Researcher: A tryptophan, flanked by a proline and a histidine, stands out in a loop of this site. The target is a Rieske (2Fe-2S) protein from a Planctomycetota bacterium, and the binder is a nanobody.

Target: MSSELQPDTESGTRWTPLVPLADLPTDGEGRTVELNGFRLAVFHLDGEVRVVDDECPHAGASLGAGICVSGEVTCPWHGWHFRLSDGENTDGLPERVAVYAARVSAEGIVEAVLG

Starting nanobody: QVQLVESGGGLVQAGGTLKLSCAASGSVSGLNIMAWYRQAPGKQRELVASIDFTGRELYADSVKGRFTISKDNAENTLYLRMNSLKPEDTAVYYCKAIQVLEGETYNYWGQGTQVTVSS

Backbone model:
């Protein structure tokens, strides 16, 4: 096996392909992606992609099973809210979700920096 | 199972007001998030507003200040009061509910109600 399937690392940054952009809902619903030991929630809304940890820090609920309105996701189990741009809880609580740098490749694939 | 039935749509002149209702029936415990969506001709469905069981209301930027979401928990009925309607608000409006039971999530959709705003 050659190294021909290496992720894009042009600037020392490793971009991991996650999911085709065309496969994402655009109506505020998320998509959970499991890859390489990560469980991620991916959102495509208002022309932007966002990638965060799927596990809500409260009790481990899936954020990809919630909905996003105006850049905020609502966790379906206990109603915690997080801003997807920076992972901040918007209820005034200190818990956060990890946010991953994300982009869309020239081939239309959502990629993120996981490591 | 949950059934969602929307009503209250219709034809209205620009600047007018409508109030949509979405009655939830069946096994209605654990309806943690309810939302209104809309789909205009030739466009993808878009989220309009949500309310969750904590009472937090969230609105799409295009409707902030004009639309109000609310829920009557005793009647399990979701409402959308739409003021200052514009032709751009013309769409089929859909109710959605996310139910959480024993750590599982379930999604339900209504069949929609047409709103038409004439200039």
């Amino acid at each position: 096996m050659s190294s021909e399937l290496q992720p894009d690392t042009e600037s020392g940054t490793r971009w991991t392909p996650l999911v085709p952009l065309a496969d994402l809902p655009t109506d505020g619903e998320g998509r959970t992606v499991e890859l390489n030991g990560f469980r991620l929630a991916v959102f495509h809304l208002d022309g932007e992609v966002r990638v965060v940890d799927d596990e809500c820090p409260h009790a481990g609920a899936s954020l990809g099973a919630g909905i996003c309105v105006s850049g905020e996701v609502t966790c379906p189990w206990h109603g915690w809210h997080f801003r997807l741009s920076d992972g901040e809880n918007t209820d005034g609580l200190p818990e956060r979700v990890a946010v991953y740098a994300a982009r869309v490749s020239a081939e239309g694939i959502v990629e993120a920096v996981l490591g | 199972q949950v059934q969602l039935v929307e009503s209250g749509g219709g034809l209205v002149q620009a600047g007018g007001t409508l109030k949509l209702s979405c009655a939830a029936s069946g096994s209605v415990s654990g309806l943690n998030i309810m939302a209104w969506y809309r789909q205009a001709p030739g466009k993808q469905r878009e989220l309009v507003a949500s309310i969750d069981f904590t009472g937090r209301e969230l609105y799409a930027d295009s409707v902030k200040g004009r639309f109000t979401i609310s829920k009557d928990n005793a009647e399990n009925t979701l409402y959308l009061r739409m003021n200052s309607l514009k032709p751009e608000d013309t769409a089929v409006y859909y109710c959605k509910a996310i139910q959480v039971l024993e750590g599982e999530t379930y999604n339900y959709w209504g069949q929609g109600t047409q709103v038409t705003v004439s200039s």

How do they meet?

Modeller: All structures and binding effects here are computed, not measured. Numbering is sequential, not an antibody scheme. The nanobody's CDR1 and CDR3 meet target Pro76 and Trp77, CDR2 reaches target Glu72, His81 and Asp91, and the framework contributes too. This design is our first reference.

Researcher: Is the mutant with N32E, T54Y and R56K likely to gain or lose affinity?

Modeller: It is predicted to lose a great deal. In the reference, CDR1 Asn32 hydrogen-bonds to the backbone of target Pro76 and Trp77, and CDR2 Thr54 grazes target Gly79. Nearby, binder Arg56 forms salt bridges with target Glu72 and Asp91 and hydrogen bonds with His81 and Thr90. Lysine may not sustain that network, but the mutant has no reliable pose and the substitutions cannot be separated.

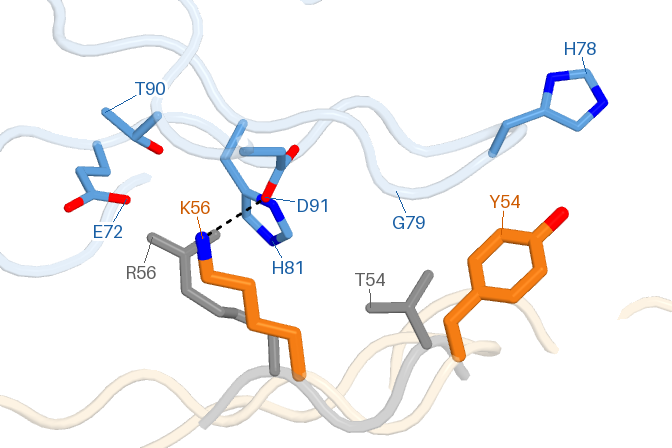
R56K and T54Y near target Glu72, His81 and Asp91, with old side chains gray, new ones orange and target residues blue. The close-ups each come from a single predicted structure, whose polar contacts are dashed; the description keeps to bonds found in a majority of the models.

Researcher: Would L58Y, in CDR2, impair recognition?

Modeller: Yes, severely, in the prediction. Leucine packs against target Val69 and Glu72. Tyrosine keeps both, reaches target His81 and hydrogen-bonds to Glu72, while binder Asp61 loses its bond to target Ser70. These contacts don't explain so large a decline.

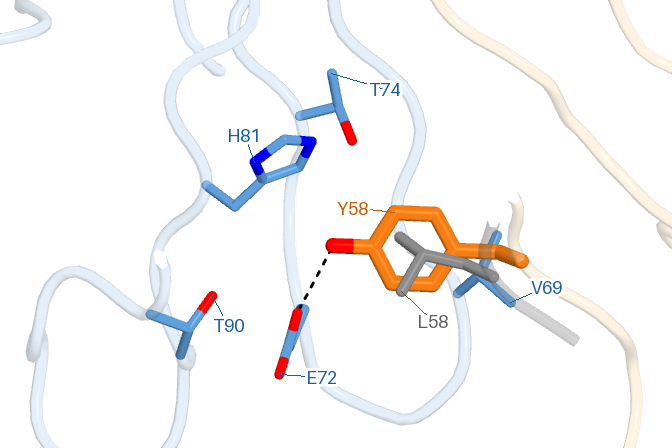
L58Y with target Val69, Glu72 and His81.

Researcher: Does S50Q with V100F retain, exceed or fall short of the reference's binding?

Modeller: It is predicted to fall far short. In CDR2, glutamine replaces a barely engaged serine, packing on target Ile67 and bonding to Thr74. In CDR3, phenylalanine keeps valine's contact with target Trp77 but trades Pro76 for His78. Binder Ile33, Asp52 and Leu58 lose packing, so the added bulk may displace its neighbours.

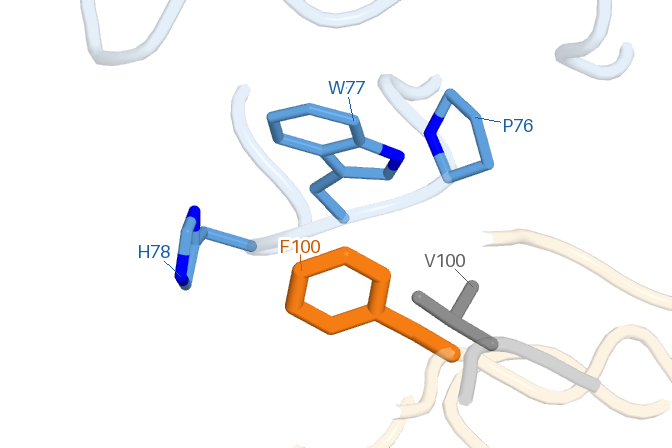
V100F with target Pro76, Trp77 and His78.

Researcher: With I98L, in CDR3, is binding tightened or loosened?

Modeller: Seemingly neither, in the model. Isoleucine only brushes the target. Leucine packs on target Pro76, but binder Ile33 loses that contact, suggesting an even exchange.

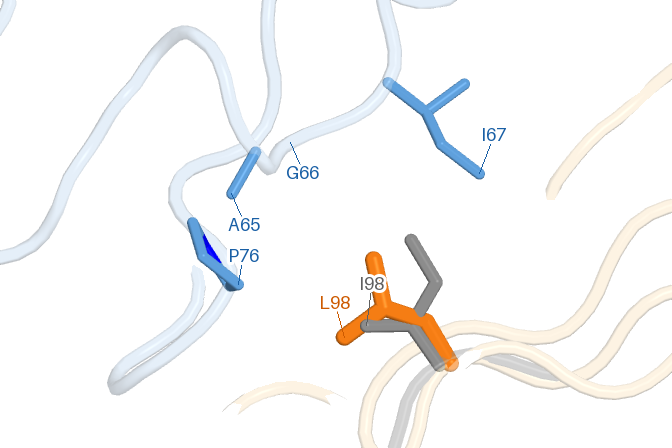
I98L with target Ala65, Ile67 and Pro76.

Researcher: Would T105V, also in CDR3, be worth keeping?

Modeller: Yes, predicted binding improves, and this becomes the reference. Both residues pack on target Ala65 and Pro76, but valine replaces a hydroxyl with a methyl, which probably suits these nonpolar partners. Binder Gly103 gains a backbone hydrogen bond to target Trp77, although binder Arg56 loses its bond to target His81.

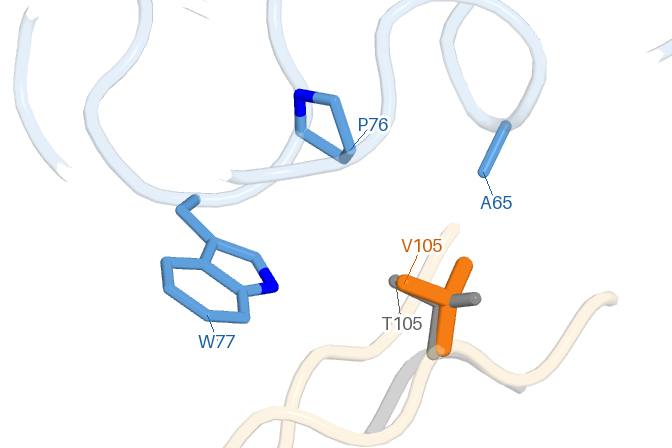
T105V with target Ala65, Pro76 and Trp77.

Researcher: Are D52A, F53I and I98L together likely to gain or lose affinity?

Modeller: A gain is predicted, and all three enter the reference. In CDR2, alanine gives up aspartate's packing on target Thr74 and bond to His81, while isoleucine keeps phenylalanine's contact with target His78. Binder Leu98 settles against target Gly66 and Ile67, and binder Arg56 regains its bond to target His81. No single substitution can take the credit.

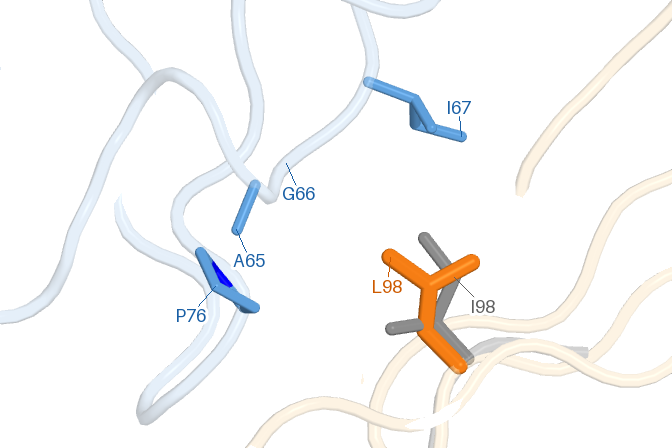
I98L with target Gly66, Ile67 and Pro76.

Researcher: Would N32Q, T54S and L98F together impair recognition?

Modeller: Yes, predicted recognition suffers. The longer glutamine packs on target Pro76 and Trp77 but loses asparagine's bonds to their backbone. Serine remains peripheral, and phenylalanine keeps target Ile67 but not Gly66. Binder Gly103 also loses its bond to target Trp77, so a weaker hold on that loop is a plausible cause.

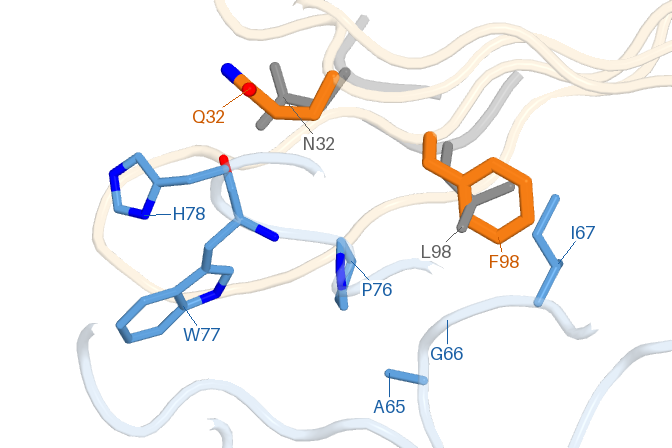
L98F and N32Q with target Ile67, Pro76 and Trp77.

Researcher: How does the mutant with A52L, R56W and L58I compare with the reference?

Modeller: Its computed binding falls far short, and no dependable pose emerges. Tryptophan cannot replace arginine's salt bridges to target Glu72 and Asp91. That may matter, though the added bulk at binder position 52 and altered branching at 58 could also contribute.

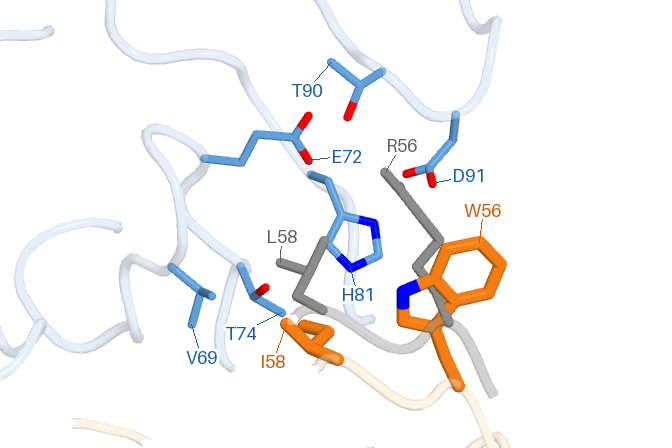
R56W and L58I with target Glu72, His81 and Asp91.

Researcher: With A52P and L58I, is binding tightened or loosened?

Modeller: Loosened, the prediction suggests. Proline packs on target Thr74 and Gly79, which alanine only grazes. Isoleucine keeps target Val69 and His81 but loses Glu72. Binder Ile33 and Ile53 also lose packing, perhaps because the rigid proline reshapes CDR2.

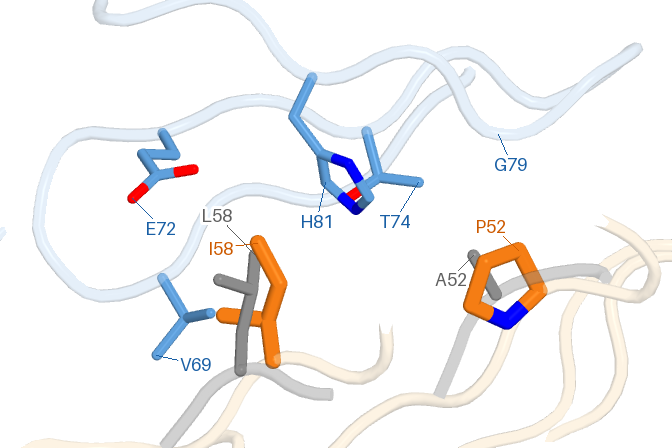
L58I and A52P with target Val69, Glu72, Thr74 and Gly79.

Researcher: Would S50T be worth keeping?

Modeller: Not especially, as predicted binding barely changes. Threonine's extra methyl packs on target Val69, and nearby contacts with target Pro76 merely change hands. Serine stays.

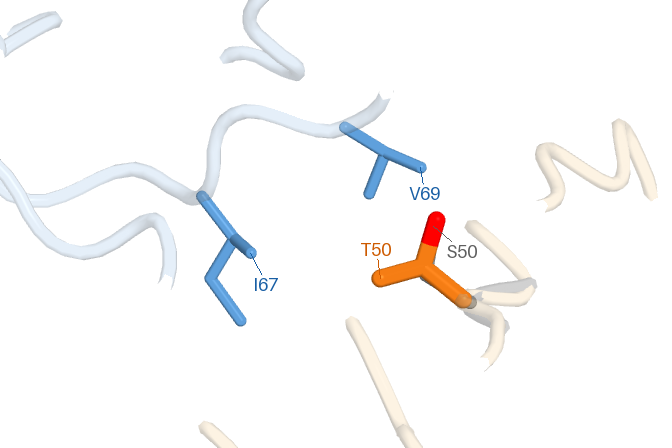
S50T with target Ile67 and Val69.

Researcher: Is T54S with L58A likely to gain or lose affinity?

Modeller: A loss is expected. Serine makes no lasting contact, and alanine seems too short to reproduce leucine's packing on target Val69, Glu72 and His81. Binder Arg56 also loses its bond to the backbone of target Thr90.

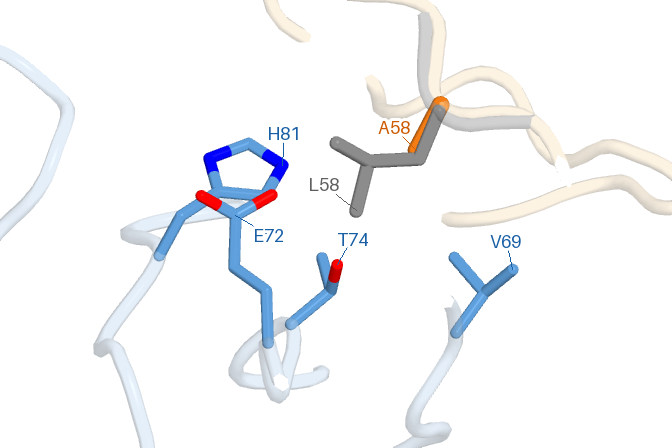
L58A with target Val69, Glu72 and His81.

Researcher: Would E102D, in CDR3, impair recognition?

Modeller: No, predicted recognition stays steady. Neither acid touches the target consistently, and the reference stands.

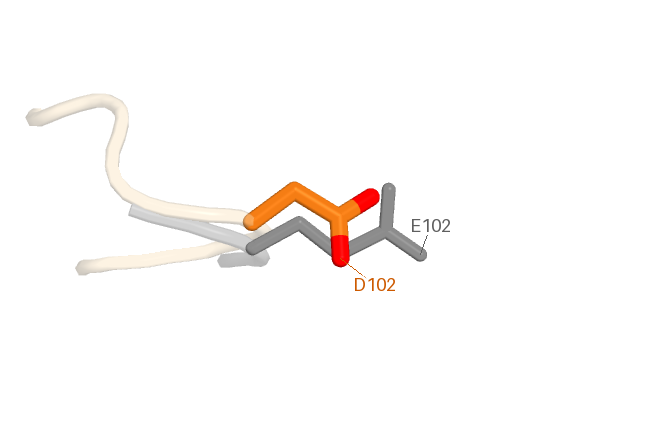
E102D, with no target residue close enough to draw.

Researcher: Does G30D with A52D retain, exceed or fall short of the reference's binding?

Modeller: It is predicted to exceed it, and both are carried forward. The restored binder Asp52 again packs on target Thr74 and hydrogen-bonds to His81, and binder Thr54 now packs on target Gly79. CDR1 position 30 has no steady contact before or after. Aspartate at 52 is the more visible explanation, but it is not isolated, and an earlier mutant improves while losing it.

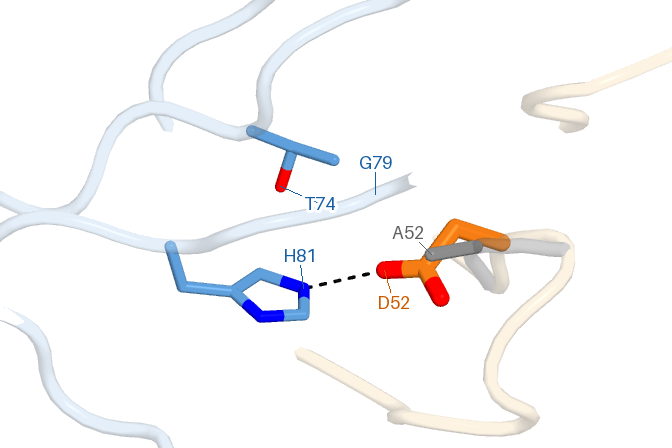
A52D with target Thr74, Gly79 and His81.

Researcher: With A35I, S50L and R56N, is binding tightened or loosened?

Modeller: Greatly loosened, in the model. The enlarged side chains at CDR1 position 35 and CDR2 position 50 both pack on target Ile67, but binder Ile33 and Leu47 lose it. Asparagine keeps only packing on target His81, forfeiting arginine's salt bridges and hydrogen bonds. Crowding and lost charge pairing could both contribute.

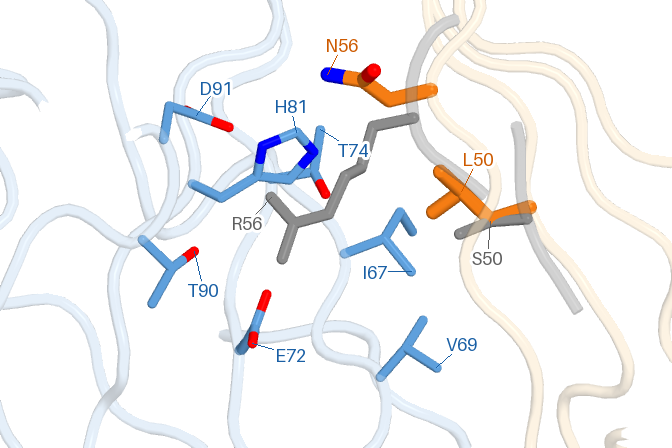
R56N and S50L with target Ile67, Glu72, His81 and Asp91.

Researcher: Would L98I be worth keeping?

Modeller: Not especially, since computed binding hardly moves. Isoleucine withdraws from target Pro76 and binder Ile33 takes over, reversing the earlier exchange. Leucine stays.

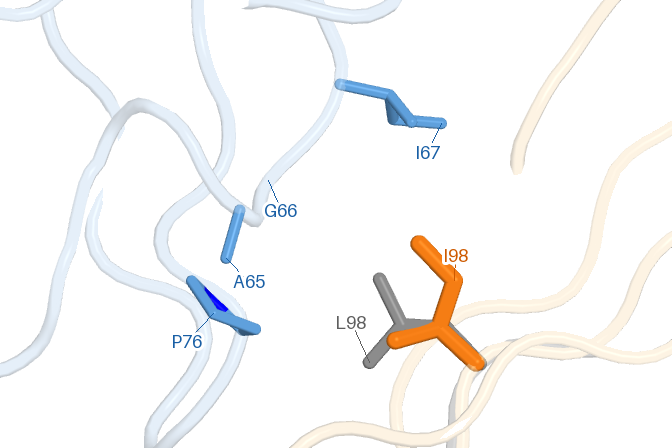
L98I with target Ala65, Ile67 and Pro76.

Researcher: Is L58Q likely to gain or lose affinity?

Modeller: Likely neither; predicted affinity holds. Glutamine keeps the packing on target Val69 and adds hydrogen bonds to Glu72 and Thr74. Lost contacts between binder Leu47 and target Ile67, and between binder Arg56 and target His81, may offset them. The reference is unchanged.

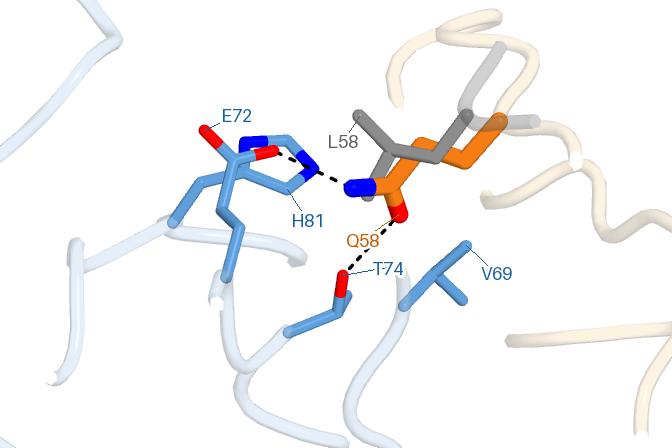
L58Q with target Val69, Glu72 and Thr74.

Researcher: Which design is best overall?

Modeller: The one carrying G30D, F53I, I98L and T105V, with Asp52 restored. It is predicted to bind far better than the start, with a confidently modelled interface.

Final nanobody: QVQLVESGGGLVQAGGTLKLSCAASGSVSDLNIMAWYRQAPGKQRELVASIDITGRELYADSVKGRFTISKDNAENTLYLRMNSLKPEDTAVYYCKALQVLEGEVYNYWGQGTQVTVSS

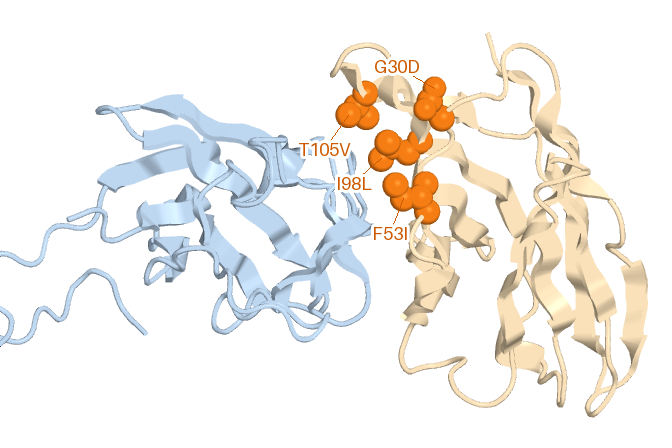
The final complex, with the target pale blue, the binder pale orange and side chains that differ from the start as orange spheres.

Researcher: What does this target want from a binder?

Modeller: The predictions favor compact nonpolar side chains around target Ala65, Pro76 and Trp77: valine at binder positions 100 and 105, the latter being the clearest single gain, and leucine or isoleucine at 98. They also favor keeping binder Asn32 to bond to that loop's backbone.

In CDR2, they favor Arg56 between target Glu72 and Asp91, with Asp52 beside target His81 and Ile53 against His78. Binder position 58 accepts leucine or glutamine, and position 50 serine or threonine. In the supporting contacts, binder Ile33 and Leu47 cover target Ile67, while binder Arg45 and Lys96 pair with target Asp27 and Glu29.

The predictions argue against tyrosine at binder position 58. They also caution against replacing Arg56 or adding much bulk at 50 or 100, although those substitutions appear only in combinations. Extra contacts alone do not ensure better predicted binding.